An arginine sits on one strand of the head-to-tail stopper from Paenibacillus, offering a binder both a positive charge and a stretch of backbone to pair with. The site around it is made of strands and loops, and the binder is an antibody Fv. Every structure and outcome here comes from computation, not measurement, so real binding may differ.

Target sequence: MPMGISLRQQVTVYPPDSDDPNNPTPDSDPFKLRCRFQEGTEVVSDQHGREVVSSAQIFLDKFANVSAASEYEYVDETGAARRYTTVTTARKRWLNGKTILTVVYVK

Starting design: VH: EVQLVQSGAEVKKPGSSVKVSCKASGYTFIDHYMHWVRQAPGQGLEWIGEIDPYDGIPNYNQKFKDRATLTVDKSTSTAYMELSSLRSEDTAVYYCAREYWEGGQILGLDIWGQGTLVTVSS VL: DIQMTQSPSSVSASVGDRVTITCKASQGIYSLLAWYQQKPGKSPKLLIYAGNNRASGVPSRFSDSGSGTDFTLTISSLQPEDFATYFCQQYRSLPYTFGGGTKVEIK

The two are predicted to dock like this:
Amino acid sequence: MPMGISLRQQVTVYPPDSDDPNNPTPDSDPFKLRCRFQEGTEVVSDQHGREVVSSAQIFLDKFANVSAASEYEYVDETGAARRYTTVTTARKRWLNGKTILTVVYVK
Amino acid sequence: EVQLVQSGAEVKKPGSSVKVSCKASGYTFIDHYMHWVRQAPGQGLEWIGEIDPYDGIPNYNQKFKDRATLTVDKSTSTAYMELSSLRSEDTAVYYCAREYWEGGQILGLDIWGQGTLVTVSS
Amino acid sequence: DIQMTQSPSSVSASVGDRVTITCKASQGIYSLLAWYQQKPGKSPKLLIYAGNNRASGVPSRFSDSGSGTDFTLTISSLQPEDFATYFCQQYRSLPYTFGGGTKVEIK
Repeated sequence: MPMGISLRQQVTVYPPDSDDPNNPTPDSDPFKLRCRFQEGTEVVSDQHGREVVSSAQIFLDKFANVSAASEYEYVDETGAARRYTTVTTARKRWLNGKTILTVVYVK
Repeated sequence: EVQLVQSGAEVKKPGSSVKVSCKASGYTFIDHYMHWVRQAPGQGLEWIGEIDPYDGIPNYNQKFKDRATLTVDKSTSTAYMELSSLRSEDTAVYYCAREYWEGGQILGLDIWGQGTLVTVSS
Repeated sequence: DIQMTQSPSSVSASVGDRVTITCKASQGIYSLLAWYQQKPGKSPKLLIYAGNNRASGVPSRFSDSGSGTDFTLTISSLQPEDFATYFCQQYRSLPYTFGGGTKVEIK
């Protein structure tokens, strides 16, 4: 499937104990996603309408298996690993006018 | 139908370079990362690096970054691995391998080329 | 780098036997591990990925168990076509690394 954007970085996704906050499950194995990781401070609205500050955006395939409670580990170019929490997610059309991406705003 | 067909065996002298080709068919070349892995005689597998054929930007195992060059030619659906300053310990079978993925998730290497034996001897 | 240690280096078995192969990672890799089969003179073939997920066309007699650092590939009833060398591979961290291999031979 042509993505129309290079997703050459990787993140490790740590799913929540469950996708349902009222019915947690004990084990969700982390998995690796191809991504574009972009640092940048933005003020975004969360699912509850609150303004929150995100420190980075993670661009993913439109079918990426992520949830609002997922956490992410990104290893930067220096080898430093950092852990991020989800602020909100969105579907976005990329600059080529055709590609739909999942964007996770993280802090 | 999904195939990776590599160039033929090579015999090289120490200090020289080798360039191995890997022609892809049966799938959309730019949709899957291409990896390069080698296997020395009687030894295990060693990851050399990967390349995104969409933009041609490689990522190398640090062990090889000063000697390995990964490139692609999108018009012929062909990936290339060049290794310079060859030594006898570079004698190995070199494989290209396609990254298996679903929904952006990395799931291993599902299609491998047949391998290219590179022998480095004086 | 994450070191992958496989054992045994070889095993002699008869058709119908249950064969187990272990793979140990030098640090936690969750379930970010793949298994490959390689027959003499052939390239590796993906068997299992991301825990116990069989690649297309892989028989159900192949399974994986374990997480974290200790993993086991099991062939529940060895068939003549299963005599081969088996490798594990971690994809938790770059560089990707492989186990040393386990040769399964006919007794």

Binder residues carry H: for the heavy chain or L: for the light chain, and residues without a prefix are the target's. Numbering runs sequentially along each chain, not by an antibody scheme. Each round makes its swaps on the running best and is compared with it.

Q: What happens with I to H at position H:57 and R to Y at position L:92?

A: Predicted affinity falls sharply, and the starting design stays. H:I57 lies against R8, while L:R92 forms a salt bridge with E73 and a backbone hydrogen bond to K32. The variant has no reliable placement on the target. Tyrosine cannot replace the charge facing E73, which may be part of the cost.

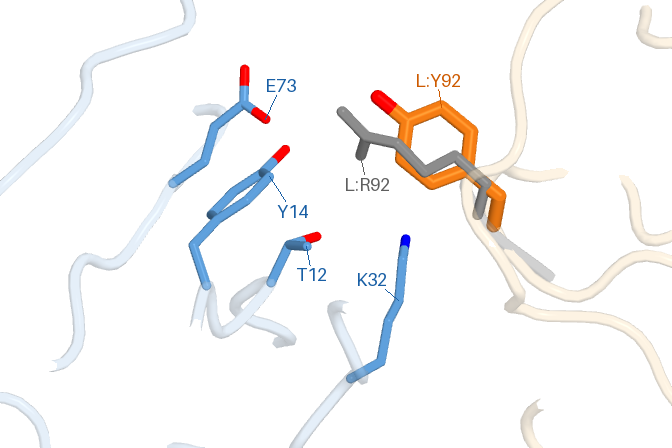
R to Y at position L:92 near T12, Y14, K32 and E73, with the old side chain gray, the new one orange and target residues blue. These views use one predicted model apiece and draw its polar contacts as dashes; a bond that most other predictions lack is treated as absent in the text.

Q: How about Q to L at position H:105 and L to R at position H:107, both in CDR-H3?

A: The variant underperforms badly in silico and is dropped. H:Q105 rests against F31 and L33, and H:L107 has no lasting target contact. Leucine seems a reasonable partner for those nonpolar residues, yet the binding mode becomes uncertain. The old contacts do not explain why.

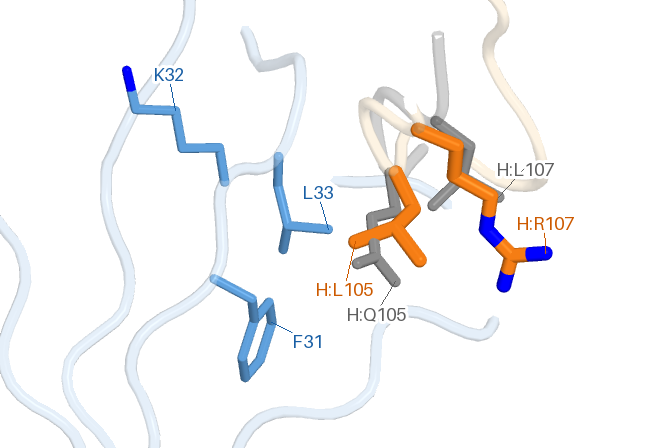
Q to L at position H:105 and L to R at position H:107, with F31, K32 and L33.

Q: What follows from E to R at position H:99 and L to S at position L:94?

A: This is a far poorer predicted binder, so neither swap stays. H:E99 forms a salt bridge with R34, whereas L:L94 only grazes Q10. No dependable complex emerges, plausibly because an attraction to R34 becomes a repulsion.

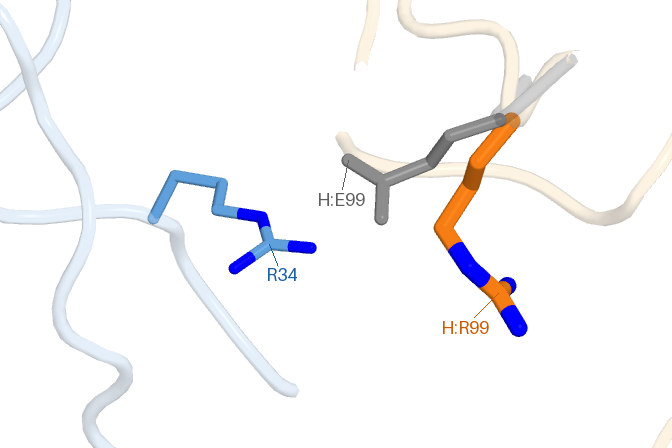
E to R at position H:99 beside R34, overlaid on the earlier design's pose.

Q: Suppose E to R at position H:99 comes with D to N at position H:52, I to Y at position H:106 and Y to M at position L:30?

A: Predicted affinity is much lower, and the set is discarded. Besides the H:E99 bridge, the swaps affect the hydrogen bond from H:D52 to S6, the fit of H:I106 among Q10, K32 and R34, and the contact of L:Y30 with Y14 and P30. With the new arrangement unresolved, no single swap can be blamed.

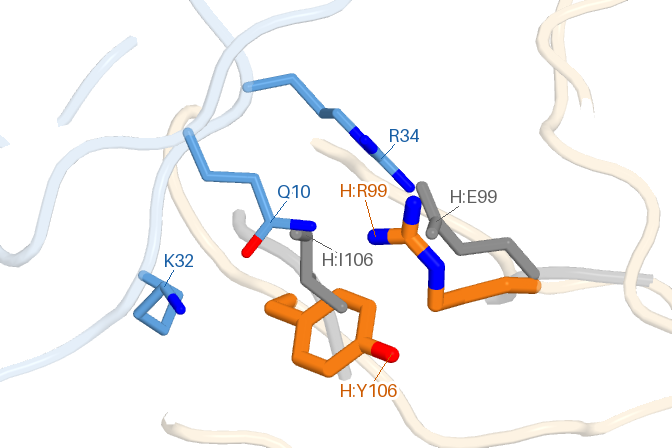
I to Y at position H:106 and E to R at position H:99, overlaid on the earlier pose with Q10, K32 and R34.

Q: What do Y to E at position H:54 and D to N at position H:55 do in CDR-H2?

A: A much weaker binder is expected, and the start remains the running best. H:Y54 covers G4, I5 and S6 and hydrogen bonds to the G4 backbone. H:D55 bonds to S6 and pairs with the charge of R8. The variant cannot be placed with confidence, perhaps because it gives up both a broad ring and the acid at H:55.

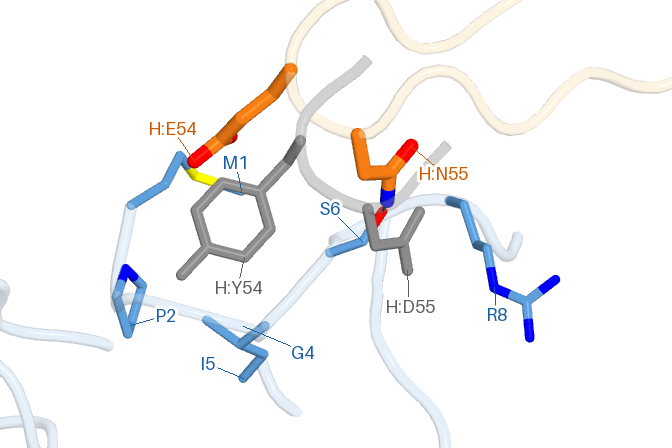
Y to E at position H:54 and D to N at position H:55, with G4, I5, S6 and R8.

Q: What of Q to Y at position H:105, Y to N at position L:30, S to K at position L:93 and Y to K at position L:96?

A: Predicted affinity drops steeply, and none is kept. Beforehand, H:Q105 meets F31 and L33, L:Y30 and L:Y96 hydrogen bond to Y14 and Q10 respectively, and L:S93 brushes K32. Afterward there is no clear docking. Losing the light-chain rings and adding positive charge near K32 could both contribute.

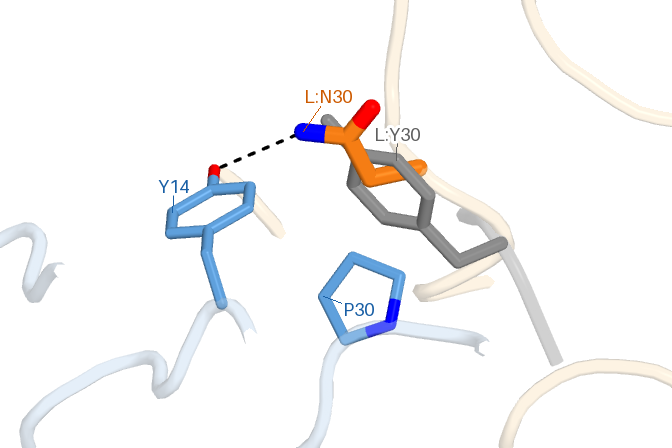
Y to N at position L:30, with Y14 and P30.

Q: How does the design respond to D to E at position H:55 and G to R at position H:103?

A: Predicted affinity rises, making this the running best. H:E55 keeps the salt bridge with R8 and touches S6 without the former hydrogen bond. Where glycine only skims L33, D61, F63 and A64, H:R103 lies against F63, although H:Q105 loses contact with L33. A long side chain against an aromatic ring may help, but the swaps are not tested separately.

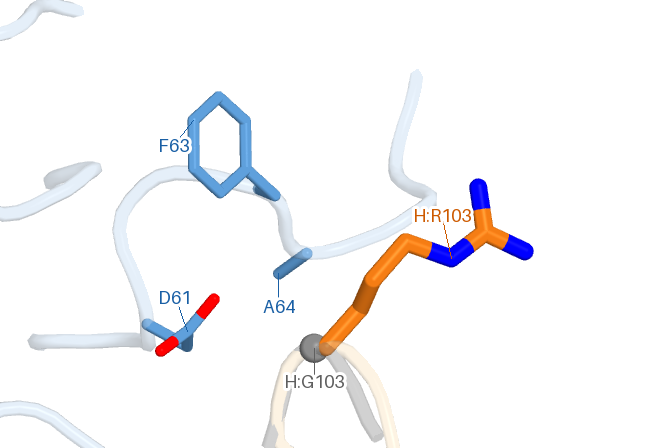
G to R at position H:103, with D61, F63 and A64.

Q: Where do Y to V at position H:33, I to E at position H:57, Q to F at position H:105 and R to W at position L:92 lead?

A: They give a far poorer predicted binder and are set aside. In the running best, H:Y33 bonds to the L7 backbone and touches R34, H:I57 meets R8, and H:Q105 meets F31. L:R92 hydrogen bonds to T12 and Y14 and bridges to E73. The new contacts are uncertain, but tryptophan probably cannot sustain that polar network.

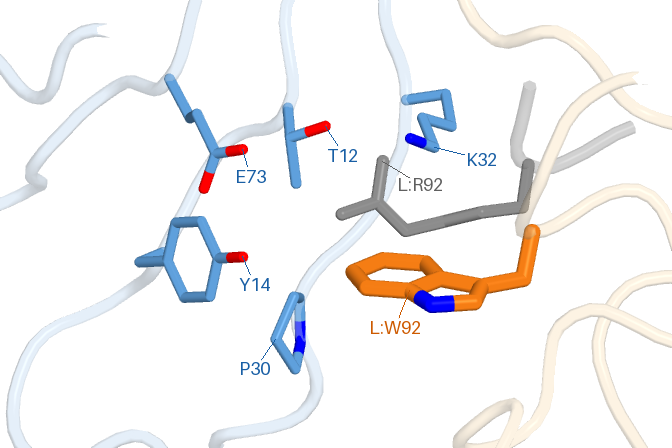
R to W at position L:92, with T12, Y14, P30, K32 and E73.

Q: What comes of Y to P at position H:33 and Y to L at position H:54?

A: The pair outperforms the running best by a wide margin in silico and is carried forward. H:P33 gives up the bond to the L7 backbone but still touches R34. H:Y54 by now contacts only G4, whereas H:L54 spans G4, I5 and S6, and H:D52 gains contact with R8. Leucine may fit this loop more closely, though proline could also help by shaping CDR-H1.

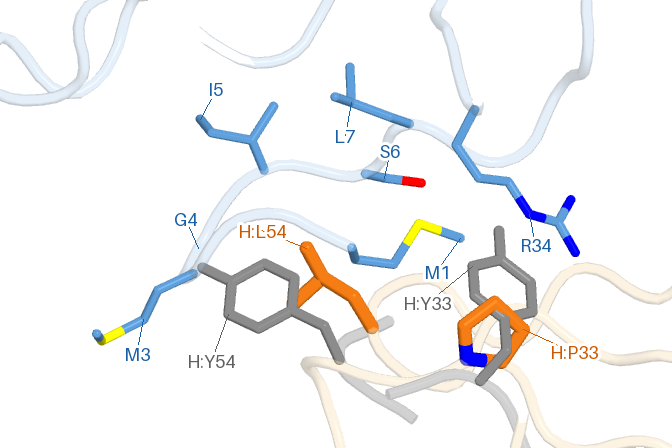
Y to L at position H:54 and Y to P at position H:33, with G4, I5, S6, L7 and R34.

Q: And E to W at position H:50 with E to Y at position H:99?

A: Predicted affinity is far lower, so both glutamates stay. Each forms a salt bridge with R34, and with aromatics in their place the binder finds no trustworthy position. Lost charge pairing is a likely reason, and crowding may add to it.

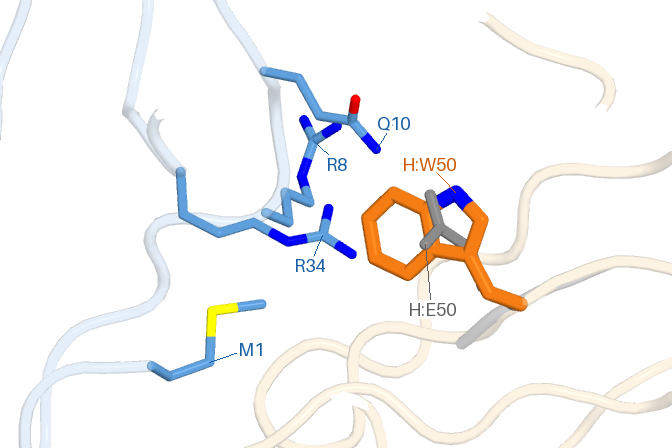
E to W at position H:50, overlaid on the earlier pose with R8, Q10 and R34.

Q: What results from G to Y at position H:104, I to V at position H:106, S to H at position L:31 and R to K at position L:92?

A: The variant underperforms in silico and is not kept. H:Y104 retains the backbone bond with R34 and adds contact with L7, R34 and D61. H:V106 preserves the isoleucine's contacts, and L:H31 still bonds to D29. However, L:K92 loses the links to Y14 and E73, and H:R103 leaves F63. These losses may outweigh the added surface.

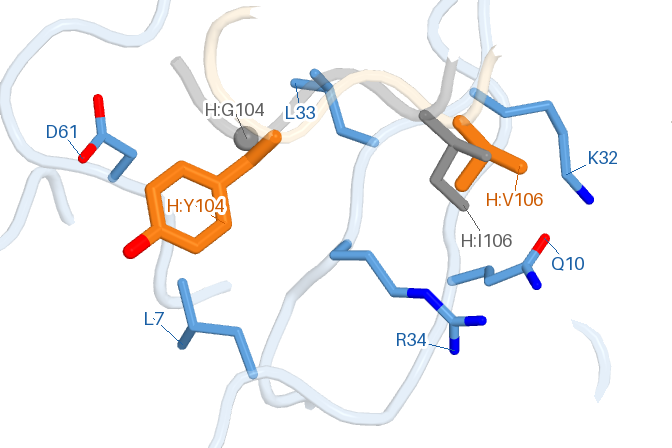
G to Y at position H:104 and I to V at position H:106, with L7, Q10, K32, R34 and D61.

Q: How do I to W at position H:106 and Y to K at position L:30 fare?

A: This is expected to be a much weaker binder, and the running best stands. H:I106 nestles among Q10, K32 and R34 while pairing with the K32 backbone, and L:Y30 leans on Y14 and P30. The variant has no well-defined binding mode. Tryptophan may be too large for that space, and lysine lacks the tyrosine's flat face.

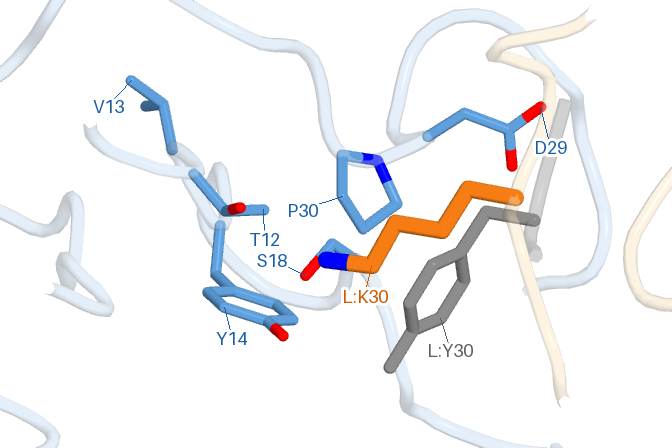
Y to K at position L:30, overlaid on the earlier pose with Y14, D29 and P30.

Q: What about L to Q at position H:54 and S to Y at position L:31?

A: Predicted affinity falls, and both are left behind. H:Q54 touches S6 but loses the leucine's contact with G4 and I5, suggesting that this loop prefers a nonpolar partner. L:Y31 rests against D29 without the serine's hydrogen bond and may share the cost.

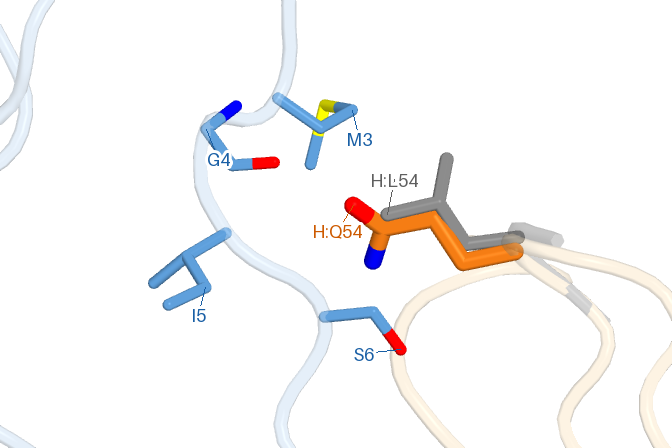
L to Q at position H:54, with M3, G4, I5 and S6.

Q: What is the effect of H to Y at position H:32, Y to F at position H:100, W to V at position H:101 and S to I at position L:31?

A: The result is a better predicted binder and becomes the running best. None of the new heavy-chain residues contacts the target steadily, and of the old ones only H:W101 grazes D61. L:I31 trades the hydrogen bond to D29 for simple contact, and L:R92 now sits near the like charge of K32. These contacts do not account for the gain.

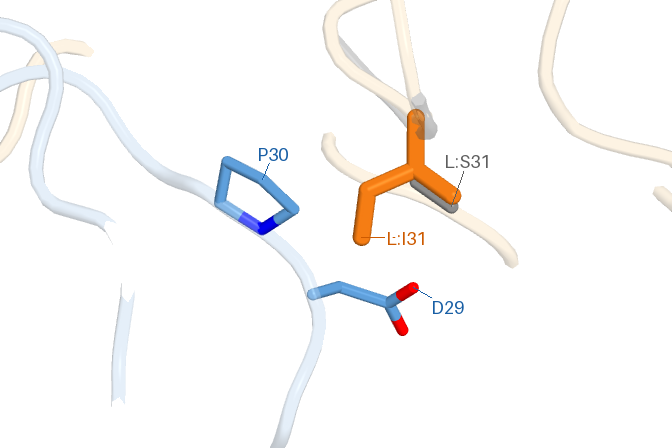
S to I at position L:31, with D29 and P30.

Q: What happens with E to Y at position H:50 and Y to H at position L:96?

A: Predicted affinity is lower, and neither is adopted. H:Y50 lies against R34 and hydrogen bonds to it and to the R8 backbone, but the salt bridge is gone. L:H96 loses the bond to Q10, and the bonds from L:Y91 to K32 and from L:R92 to T12 also disappear. The new neutral contacts apparently do not repay these losses.

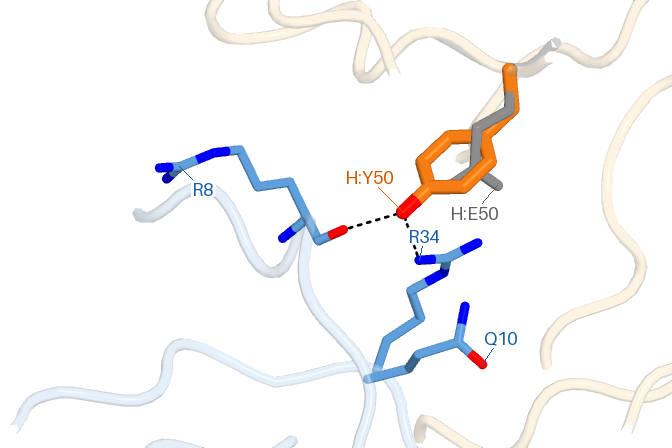
E to Y at position H:50, with R8, Q10 and R34.

Q: How about E to H at position H:55, I to E at position H:57, Y to L at position L:91 and Y to F at position L:96?

A: The set underperforms heavily in silico and is dropped. H:E55 by now only touches S6, and histidine reaches I5 as well. H:E57 adds a salt bridge with R8 and a bond to S6, and H:N59 gains a bond to R8. Yet H:L54 slips off S6, and the light chain loses hydrogen bonds from L:91 to K32, L:92 to T12 and L:96 to Q10. Gains around R8 seem unable to offset the losses elsewhere.

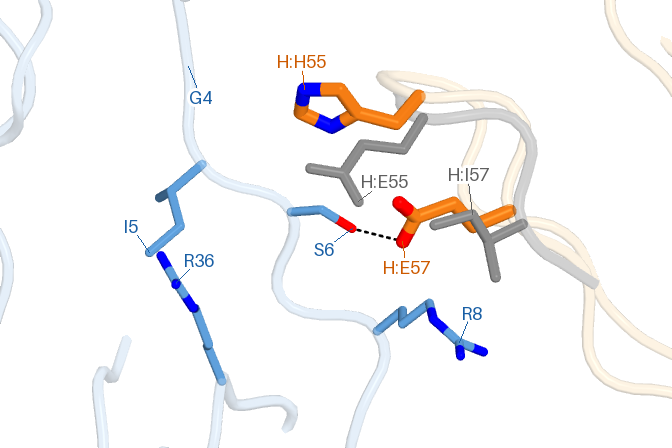
E to H at position H:55 and I to E at position H:57, with I5, S6 and R8.

Q: What follows from R to K at position H:103 and L to Y at position L:32?

A: Predicted affinity falls a long way, leaving the running best unchanged. H:K103 still meets F63. L:Y32 keeps the leucine's contact with F31 and K32, adds P30, and hydrogen bonds to the backbone of that stretch, while L:R92 loses its bond to T12. The contacts do not readily explain so large a fall.

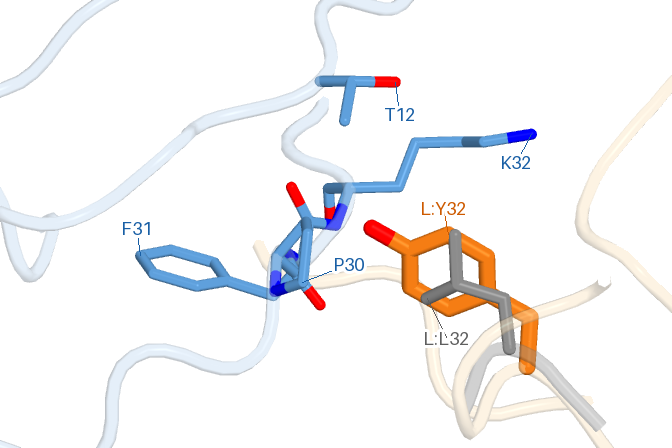
L to Y at position L:32, with T12, P30, F31 and K32.

The best design overall comes from round 14 and is expected to be a far stronger binder than the start. It carries the new residues H:Y32, H:P33, H:L54, H:E55, H:F100, H:V101, H:R103 and L:I31, and its interface is predicted with confidence.

Final design: VH: EVQLVQSGAEVKKPGSSVKVSCKASGYTFIDYPMHWVRQAPGQGLEWIGEIDPLEGIPNYNQKFKDRATLTVDKSTSTAYMELSSLRSEDTAVYYCAREFVERGQILGLDIWGQGTLVTVSS VL: DIQMTQSPSSVSASVGDRVTITCKASQGIYILLAWYQQKPGKSPKLLIYAGNNRASGVPSRFSDSGSGTDFTLTISSLQPEDFATYFCQQYRSLPYTFGGGTKVEIK

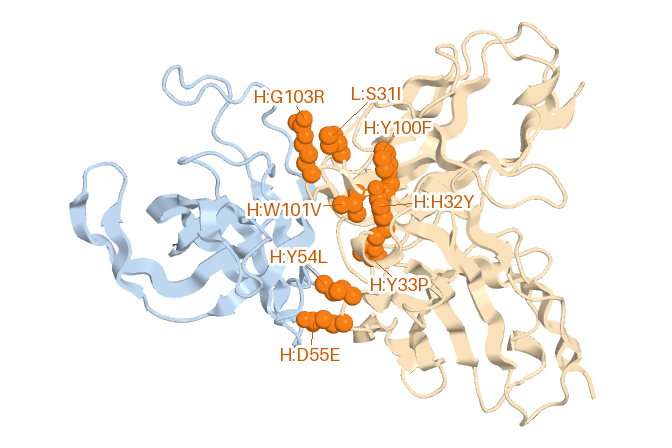
The whole final complex, with the target pale blue, the binder pale orange and the side chains that differ from the start as orange spheres.

So what does this target want from a binder? The predictions favor acids at H:50 and H:99 to pair with R34, with proline at H:33 alongside. They favor a CDR-H3 whose backbone pairs with R34 and K32 through H:G104 and H:I106, with a medium aliphatic side chain at H:106, H:Q105 against F31 and H:R103 against F63. Along G4 to R8, the preferred pattern mixes nonpolar H:L54 and H:I57 with acidic H:D52 and H:E55.

On the light chain, they favor arginine at L:92 to reach T12, Y14 and E73, tyrosines at L:30 and L:96 for Y14 and Q10, and aliphatic residues at L:31 and L:32 beside D29, F31 and K32.

The predictions argue against removing or reversing the negative charge around R34, placing large aromatics at H:106 or L:92, and putting glutamate or glutamine at H:54. Since every swap comes with others, each preference is an inference. Extra hydrogen bonds alone are a poor guide, because several variants gain them and still have lower predicted affinity.